Designing a minibinder against a Niabella PDZ domain-containing protein

The surface this binder covers consists of an exposed strand, a short helix and loop just after it, and a neighbouring patch of sheet that leads into a charged loop. It belongs to a PDZ domain-containing protein from Niabella.

The target sequence: MDSFGVQKPSLKKLAHQPAIPALTIMTGDVSNIKPVDFLGGLIKSVDGLGDRSAYGLPDENGVIVINEGKGLLEQSKLHAKDVILMADGKKIESVKELLDIYHTLKNFNSIINLSIIRGQQQMEIKLKIK

The starting binder, 65 residues long: SPPFRVEVVLDEDGNLKEATVRVTDPERFDGSWRSISFRVNGRLYTVYARLDEDGELSAYLYRED

The two are predicted to dock like this:
Amino acid sequence: MDSFGVQKPSLKKLAHQPAIPALTIMTGDVSNIKPVDFLGGLIKSVDGLGDRSAYGLPDENGVIVINEGKGLLEQSKLHAKDVILMADGKKIESVKELLDIYHTLKNFNSIINLSIIRGQQQMEIKLKIK
Amino acid sequence: SPPFRVEVVLDEDGNLKEATVRVTDPERFDGSWRSISFRVNGRLYTVYARLDEDGELSAYLYRED
Repeated sequence: MDSFGVQKPSLKKLAHQPAIPALTIMTGDVSNIKPVDFLGGLIKSVDGLGDRSAYGLPDENGVIVINEGKGLLEQSKLHAKDVILMADGKKIESVKELLDIYHTLKNFNSIINLSIIRGQQQMEIKLKIK
Repeated sequence: SPPFRVEVVLDEDGNLKEATVRVTDPERFDGSWRSISFRVNGRLYTVYARLDEDGELSAYLYRED
């Protein structure tokens, strides 16, 4: 497959050509919260008032899905920008707490019941963990 | 050896302006997130990248400080 495209630098998705994928990230999109790889996706803890306001959260606690990736997060119908607030009735304040629950339950359970916010809507999601 | 490279553009002060993730070996992505770390003007950055089966590239740029 040739790395050359027929048209050049302004060819975004114009021609379905066999282009080598590339993606540019601007400085304004840089995050200072380290993401964590979880079940095929990337997640991070809610960080301060900025995230609380941006995601419409009741407090500064929770786990943001950066990208559901491919795997159990995606299969469980989690989406980017979802914020996990509860897991099996326990309030989730950070990635560490979510991972602690996951590791405790993964040998016993096939799912963890999550309470999430998506947009401005609270909902329940069954997270597959097997 | 990660299956992508990161190309940077710097501003006039030598700070990071843009980071472009460019896939080099699409078949070496295994569905997981892969990462590259680099320094610009004393700051440590990490790019996380994932290429899915449909050829869609996702990326996330993290600055440690």

At the outset, the binder's second strand pairs through backbone hydrogen bonds with target residues P21 to T27, while its fifth strand reaches target S31 to P35. All structures and effects on binding here are computed predictions, not measurements. Each round makes replacements in the template, meaning the best design so far, and is compared with it.

We begin with L57->R, which appears in the prediction to boost binding, and becomes the template. In the fifth strand, leucine lies against target P21, A22 and L23, whereas arginine keeps only L23. The binder's P2 and P3 meanwhile meet target F4. With contacts both lost and gained, the cause is unclear.

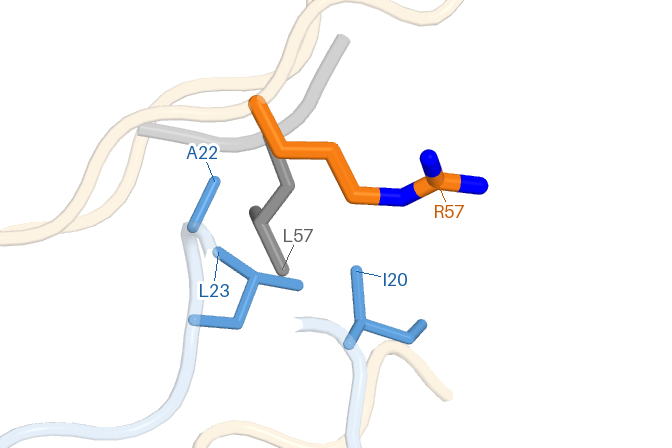
L57->R beside target I20, A22 and L23, old binder overlaid on the new pose, with the old side chain gray, the new one orange and target residues blue. These views use one predicted model apiece and draw its polar contacts as dashes; the text follows the consensus of the predictions, so the two can differ.

If you make W33->Y + A59->G + Y60->W, predicted binding goes down sharply, and the template stands. Loop residue W33 had touched target M1, L42 and N67. In the fifth strand, A59 had met target L23 and I25, and Y60 had hydrogen-bonded to target S31. The variant cannot be placed reliably, and no single replacement can be blamed.

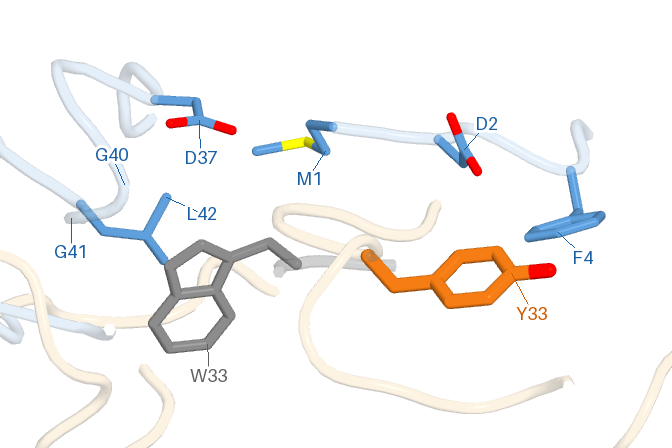
W33->Y overlaid on the earlier pose, near target M1, G40, G41 and L42.

In this binder, W33->I alone greatly boosts predicted binding, and is carried forward. Isoleucine keeps target M1, L42 and N67 and adds G41 and G69, though hydrogen bonds to target D2 and G40 disappear. Binder R50 also gains a salt bridge to target E68. A compact, branched side chain may let this loop settle against the glycine-rich surface.

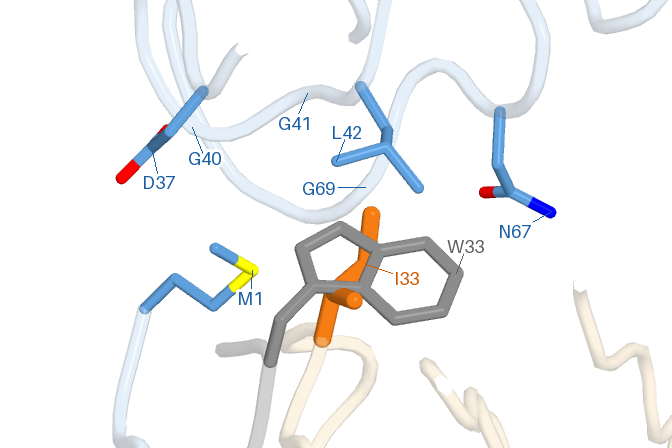
W33->I with target M1, G41, L42, N67 and G69.

Modelled binding with F38->A worsens, so phenylalanine stays. Its ring, on the third strand, rests on target P9, while alanine touches target F4 instead. The binder shifts, and its V6 loses a backbone bond to target S10. The ring's bulk probably helps hold the arrangement together.

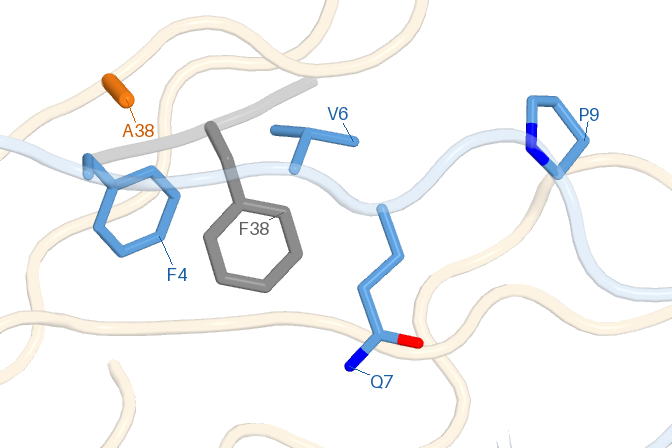
F38->A with target F4, V6, Q7 and P9.

For binding to the target, L61->R is predicted to be highly detrimental, and is dropped. This fifth-strand leucine nestles against target I25 and V30 while its backbone bonds to target S31. With arginine, no dependable complex emerges, plausibly because a charge is costly to bury against hydrophobic side chains.

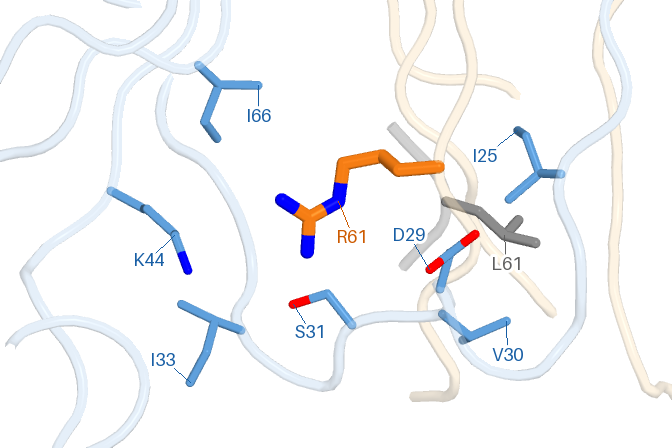
L61->R overlaid on the earlier pose, near target I25, V30 and S31.

By computation, L16->R + R39->K + R50->L appears to compromise binding severely, and the template is unchanged. Loop residue L16 had a backbone bond to target T27, and third-strand R39 only grazed target P9. Fourth-strand R50 had bonded to target N67, E68 and G69, which leucine's side chain cannot do. The variant's placement is uncertain, so the three effects stay entangled.

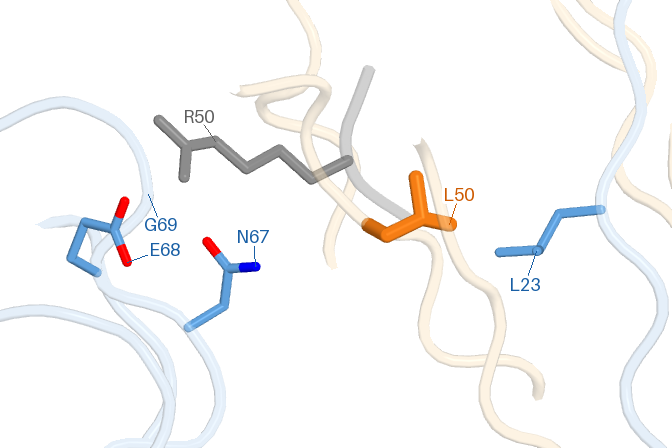
R50->L overlaid on the earlier pose, near target N67, E68 and G69.

If you make P3->D + Y60->R + L61->M, expected binding falls steeply, and none is kept. P3, in the binder's opening loop, had touched target F4. Y60 had lain against target P35 and I66 with hydrogen bonds to S31 and I33, and L61 had covered target I25 and V30. Disturbing two adjacent interface residues may be too much, but there is no trustworthy structure to confirm it.

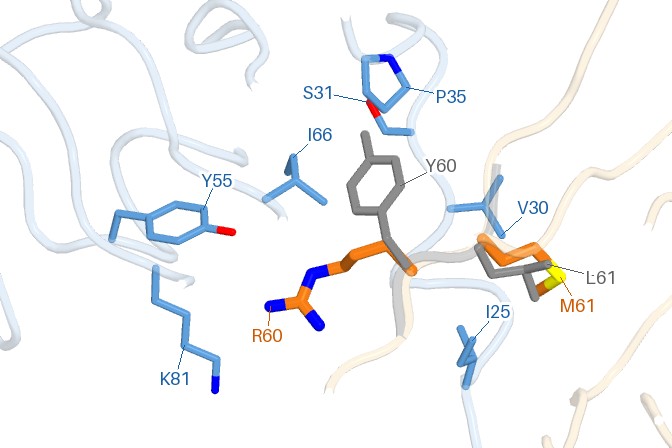
Y60->R + L61->M with target I25, V30, S31, P35 and I66.

In this binder, L10->A + R50->L + L61->F strongly reduces predicted binding, so it is set aside. First-strand L10 had touched target L11, R50 had supplied its polar network, and L61 had fitted against target I25 and V30. Phenylalanine is hydrophobic but may be too bulky there. That remains a guess, given the other replacements and no convincing docked structure.

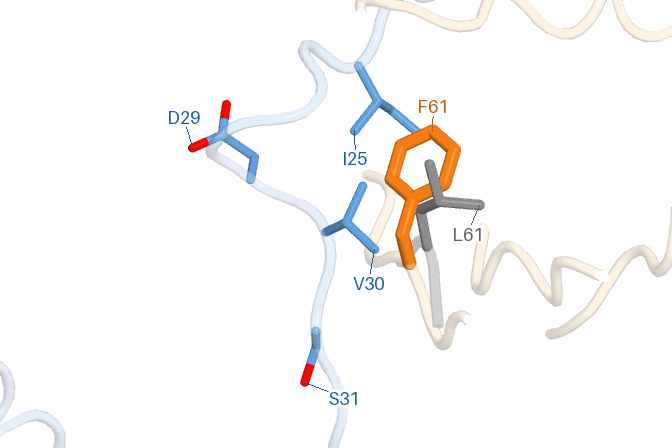
L61->F overlaid on the earlier pose, near target I25, V30 and S31.

Computed binding with R34->Q worsens, leaving the template in place. This third-strand arginine forms a salt bridge with target D2 and leans on target F4. Neutral glutamine finds no lasting partner, and binder P2, P3 and V6 lose contacts too, suggesting a looser grip on the target's N-terminal segment.

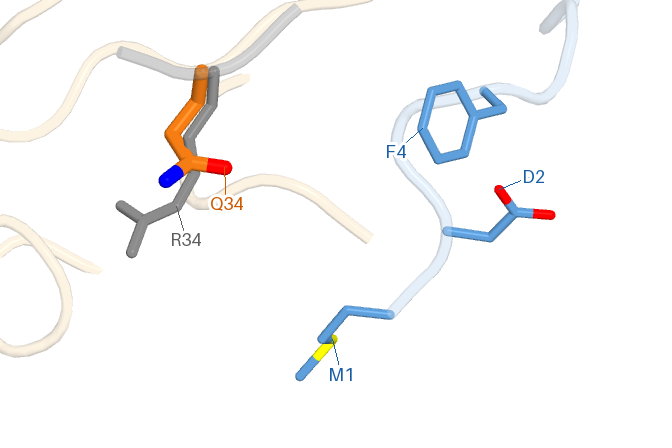
R34->Q with target M1, D2 and F4.

For binding to the target, S32->E + R34->Q + R57->L is predicted to be beneficial, and gives the new template. In the loop, E32 now lies against target K70, which serine only brushed, and binder D30 forms a salt bridge to that lysine. L57 regains target A22 and L23, and binder R50 reaches target E74. Q34 again makes no stable contact. Since R34->Q alone was unfavorable, the other two presumably compensate, although leucine at 57 was earlier outdone by arginine. Context evidently matters.

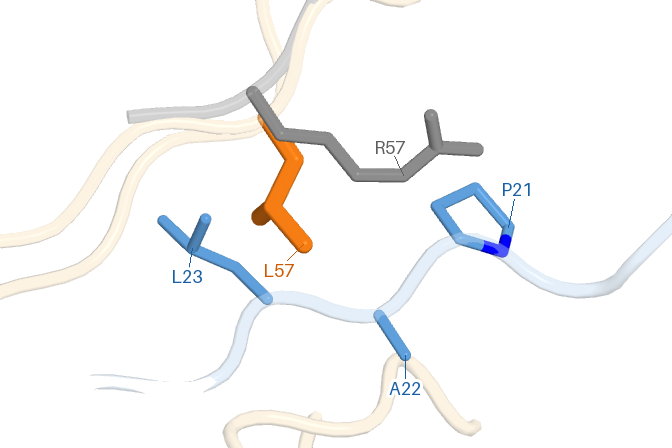
R57->L with target P21, A22 and L23.

R50->L by itself appears in the model to compromise binding, so arginine stays. Leucine still touches target N67, E68 and G69, but gives up the hydrogen bonds and the salt bridges to E68 and E74. Binder D52 also ends up near the like-charged target E68. This acidic patch seems to need a positive partner.

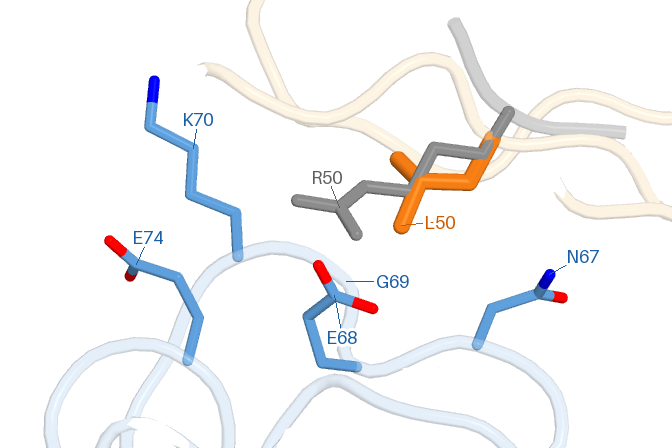
R50->L with target N67, E68, G69 and E74.

If you make T20->V + Y48->H + R50->L, predicted binding drops a long way, and the template holds. On the second strand, valine lacks the hydroxyl that suits T20's hydrogen bond to target T24. On the fourth, histidine keeps target L42 but loses P35, and L50 again forfeits its polar bonds. The decline exceeds that of R50->L alone, so one or both companions probably add to it.

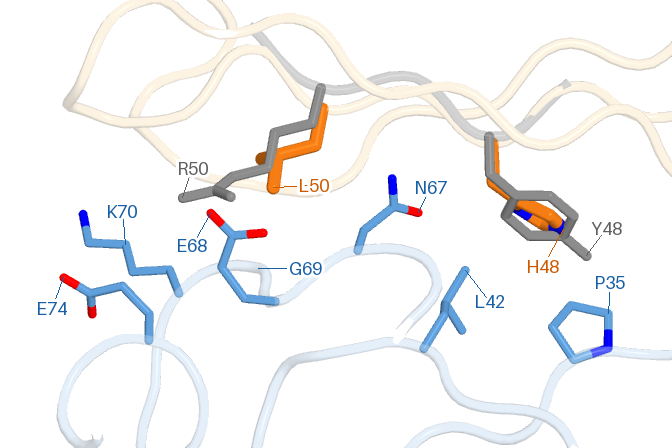
R50->L + Y48->H with target P35, L42, N67, E68 and E74.

In this binder, E18->N + A19->G + L57->K reduces modelled binding, and is discarded. In the second strand, N18 loses the contacts with target T24 and M26, and G19 loses the backbone pairing with target I25. K57 trades packing for a hydrogen bond to the backbone of target A22. The binder shifts and its bonds to target T27 vanish. Flexible glycine may loosen the strand, though its effect is not isolated.

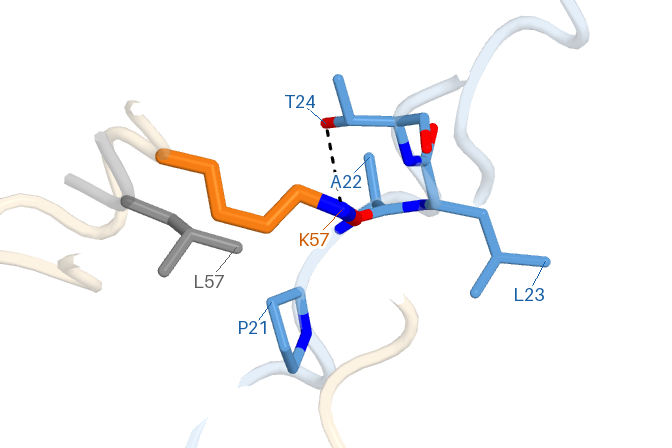
L57->K with target P21, A22, L23 and T24.

Predicted binding with the binder's T24->L holds about level, and the template keeps threonine. Neither side chain at this loop position makes persistent contact with the target, so added hydrophobicity has little to act on.

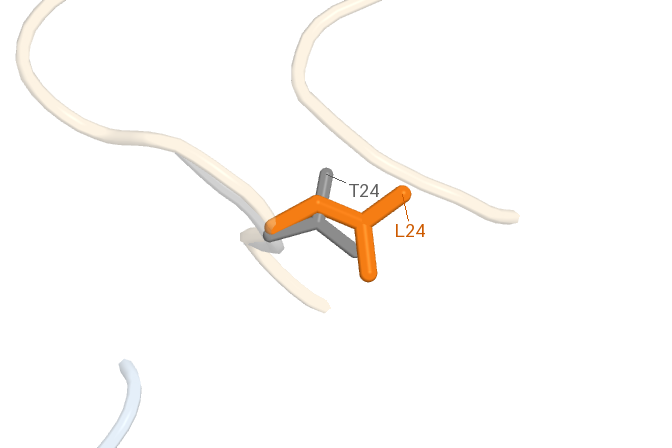
The binder's T24->L, with no target residue near enough to draw.

For binding to the target, E18->H + V23->A + L51->I is computed to be beneficial, and all three enter the template. In the second strand, H18 still rests on target T24 and M26, and A23 keeps its backbone bond and packing with target P21. Fourth-strand I51 touches that proline as leucine did. Binder A59 gains target L23, while R50 loses its bridge to target E74. These contacts do not clearly explain the gain.

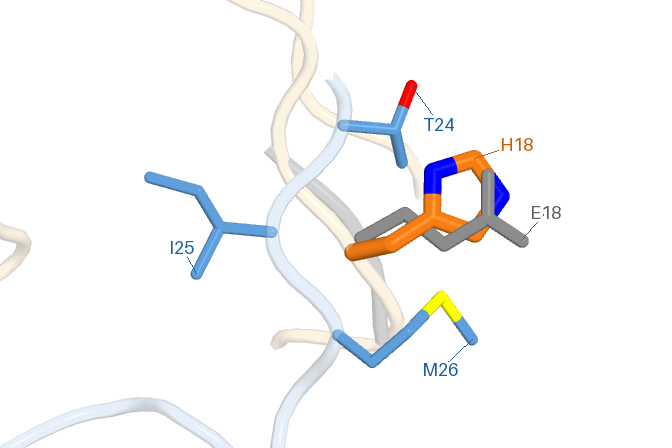
E18->H with target T24, I25 and M26.

In the prediction, Y62->Q appears to compromise binding badly, and is not adopted. This fifth-strand tyrosine spreads across target N32, I33, K34 and P35, while glutamine reaches only I33 and K34. A broad ring probably covers this loop better than a slim polar side chain.

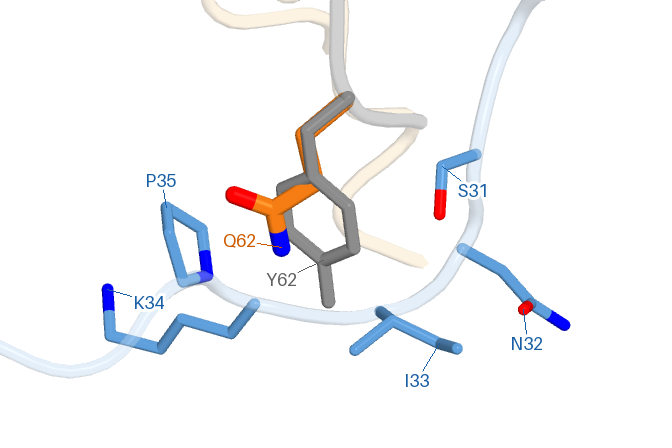
Y62->Q with target N32, I33, K34 and P35.

If you make Y62->L, expected binding goes down, and tyrosine remains. Leucine retains target N32, I33 and K34 but misses P35, and binder D30 loses its salt bridge to target K70. The penalty is smaller than with glutamine, consistent with coverage of the loop being important.

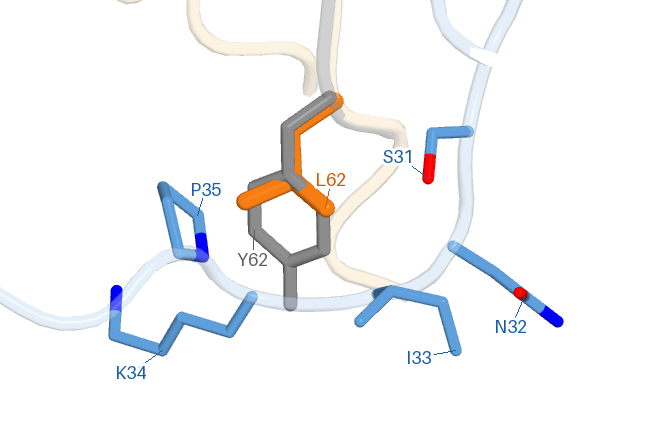
Y62->L with target N32, I33, K34 and P35.

The best design overall carries E18->H + V23->A + S32->E + W33->I + R34->Q + L51->I, with position 57 back to leucine. Its interface is modelled confidently, and its predicted binding is far better than the starting binder's.

Its sequence: SPPFRVEVVLDEDGNLKHATVRATDPERFDGEIQSISFRVNGRLYTVYARIDEDGELSAYLYRED

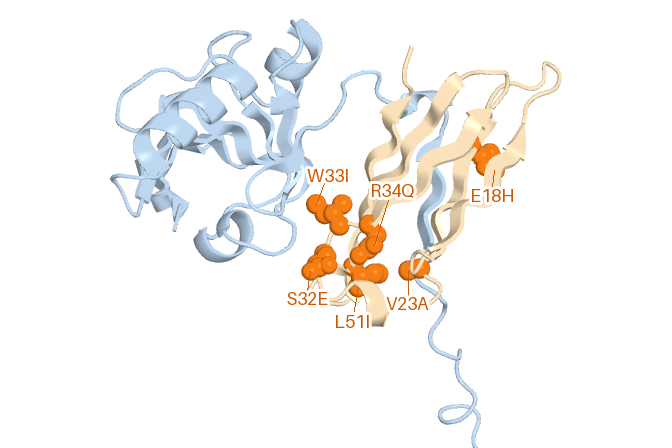
The whole final complex, target pale blue and binder pale orange, with side chains that differ from the start as orange spheres.

The predictions favor a binder whose positions 17 to 23 pair as a strand with target P21 to T27, with T20 adding a hydrogen bond. Beside it, they favor leucine at 61 against target I25 and V30, and tyrosine at 62 across target N32 to P35. Tyrosines at 48 and 60 also meet target P35, though neither was tested alone. Around target L42 and N67 to K70, they favor compact isoleucine at 33 and arginine at 50 facing E68, with acidic D30 and E32 near K70 as plausible helpers.

The predictions argue against arginine at 61, smaller side chains at 38 or 62, and removing the charge at 50. Glycine in the contacting strands is suspect, but was tried only in combination. Positions 34 and 57 are best judged together with the replacements that accompany them.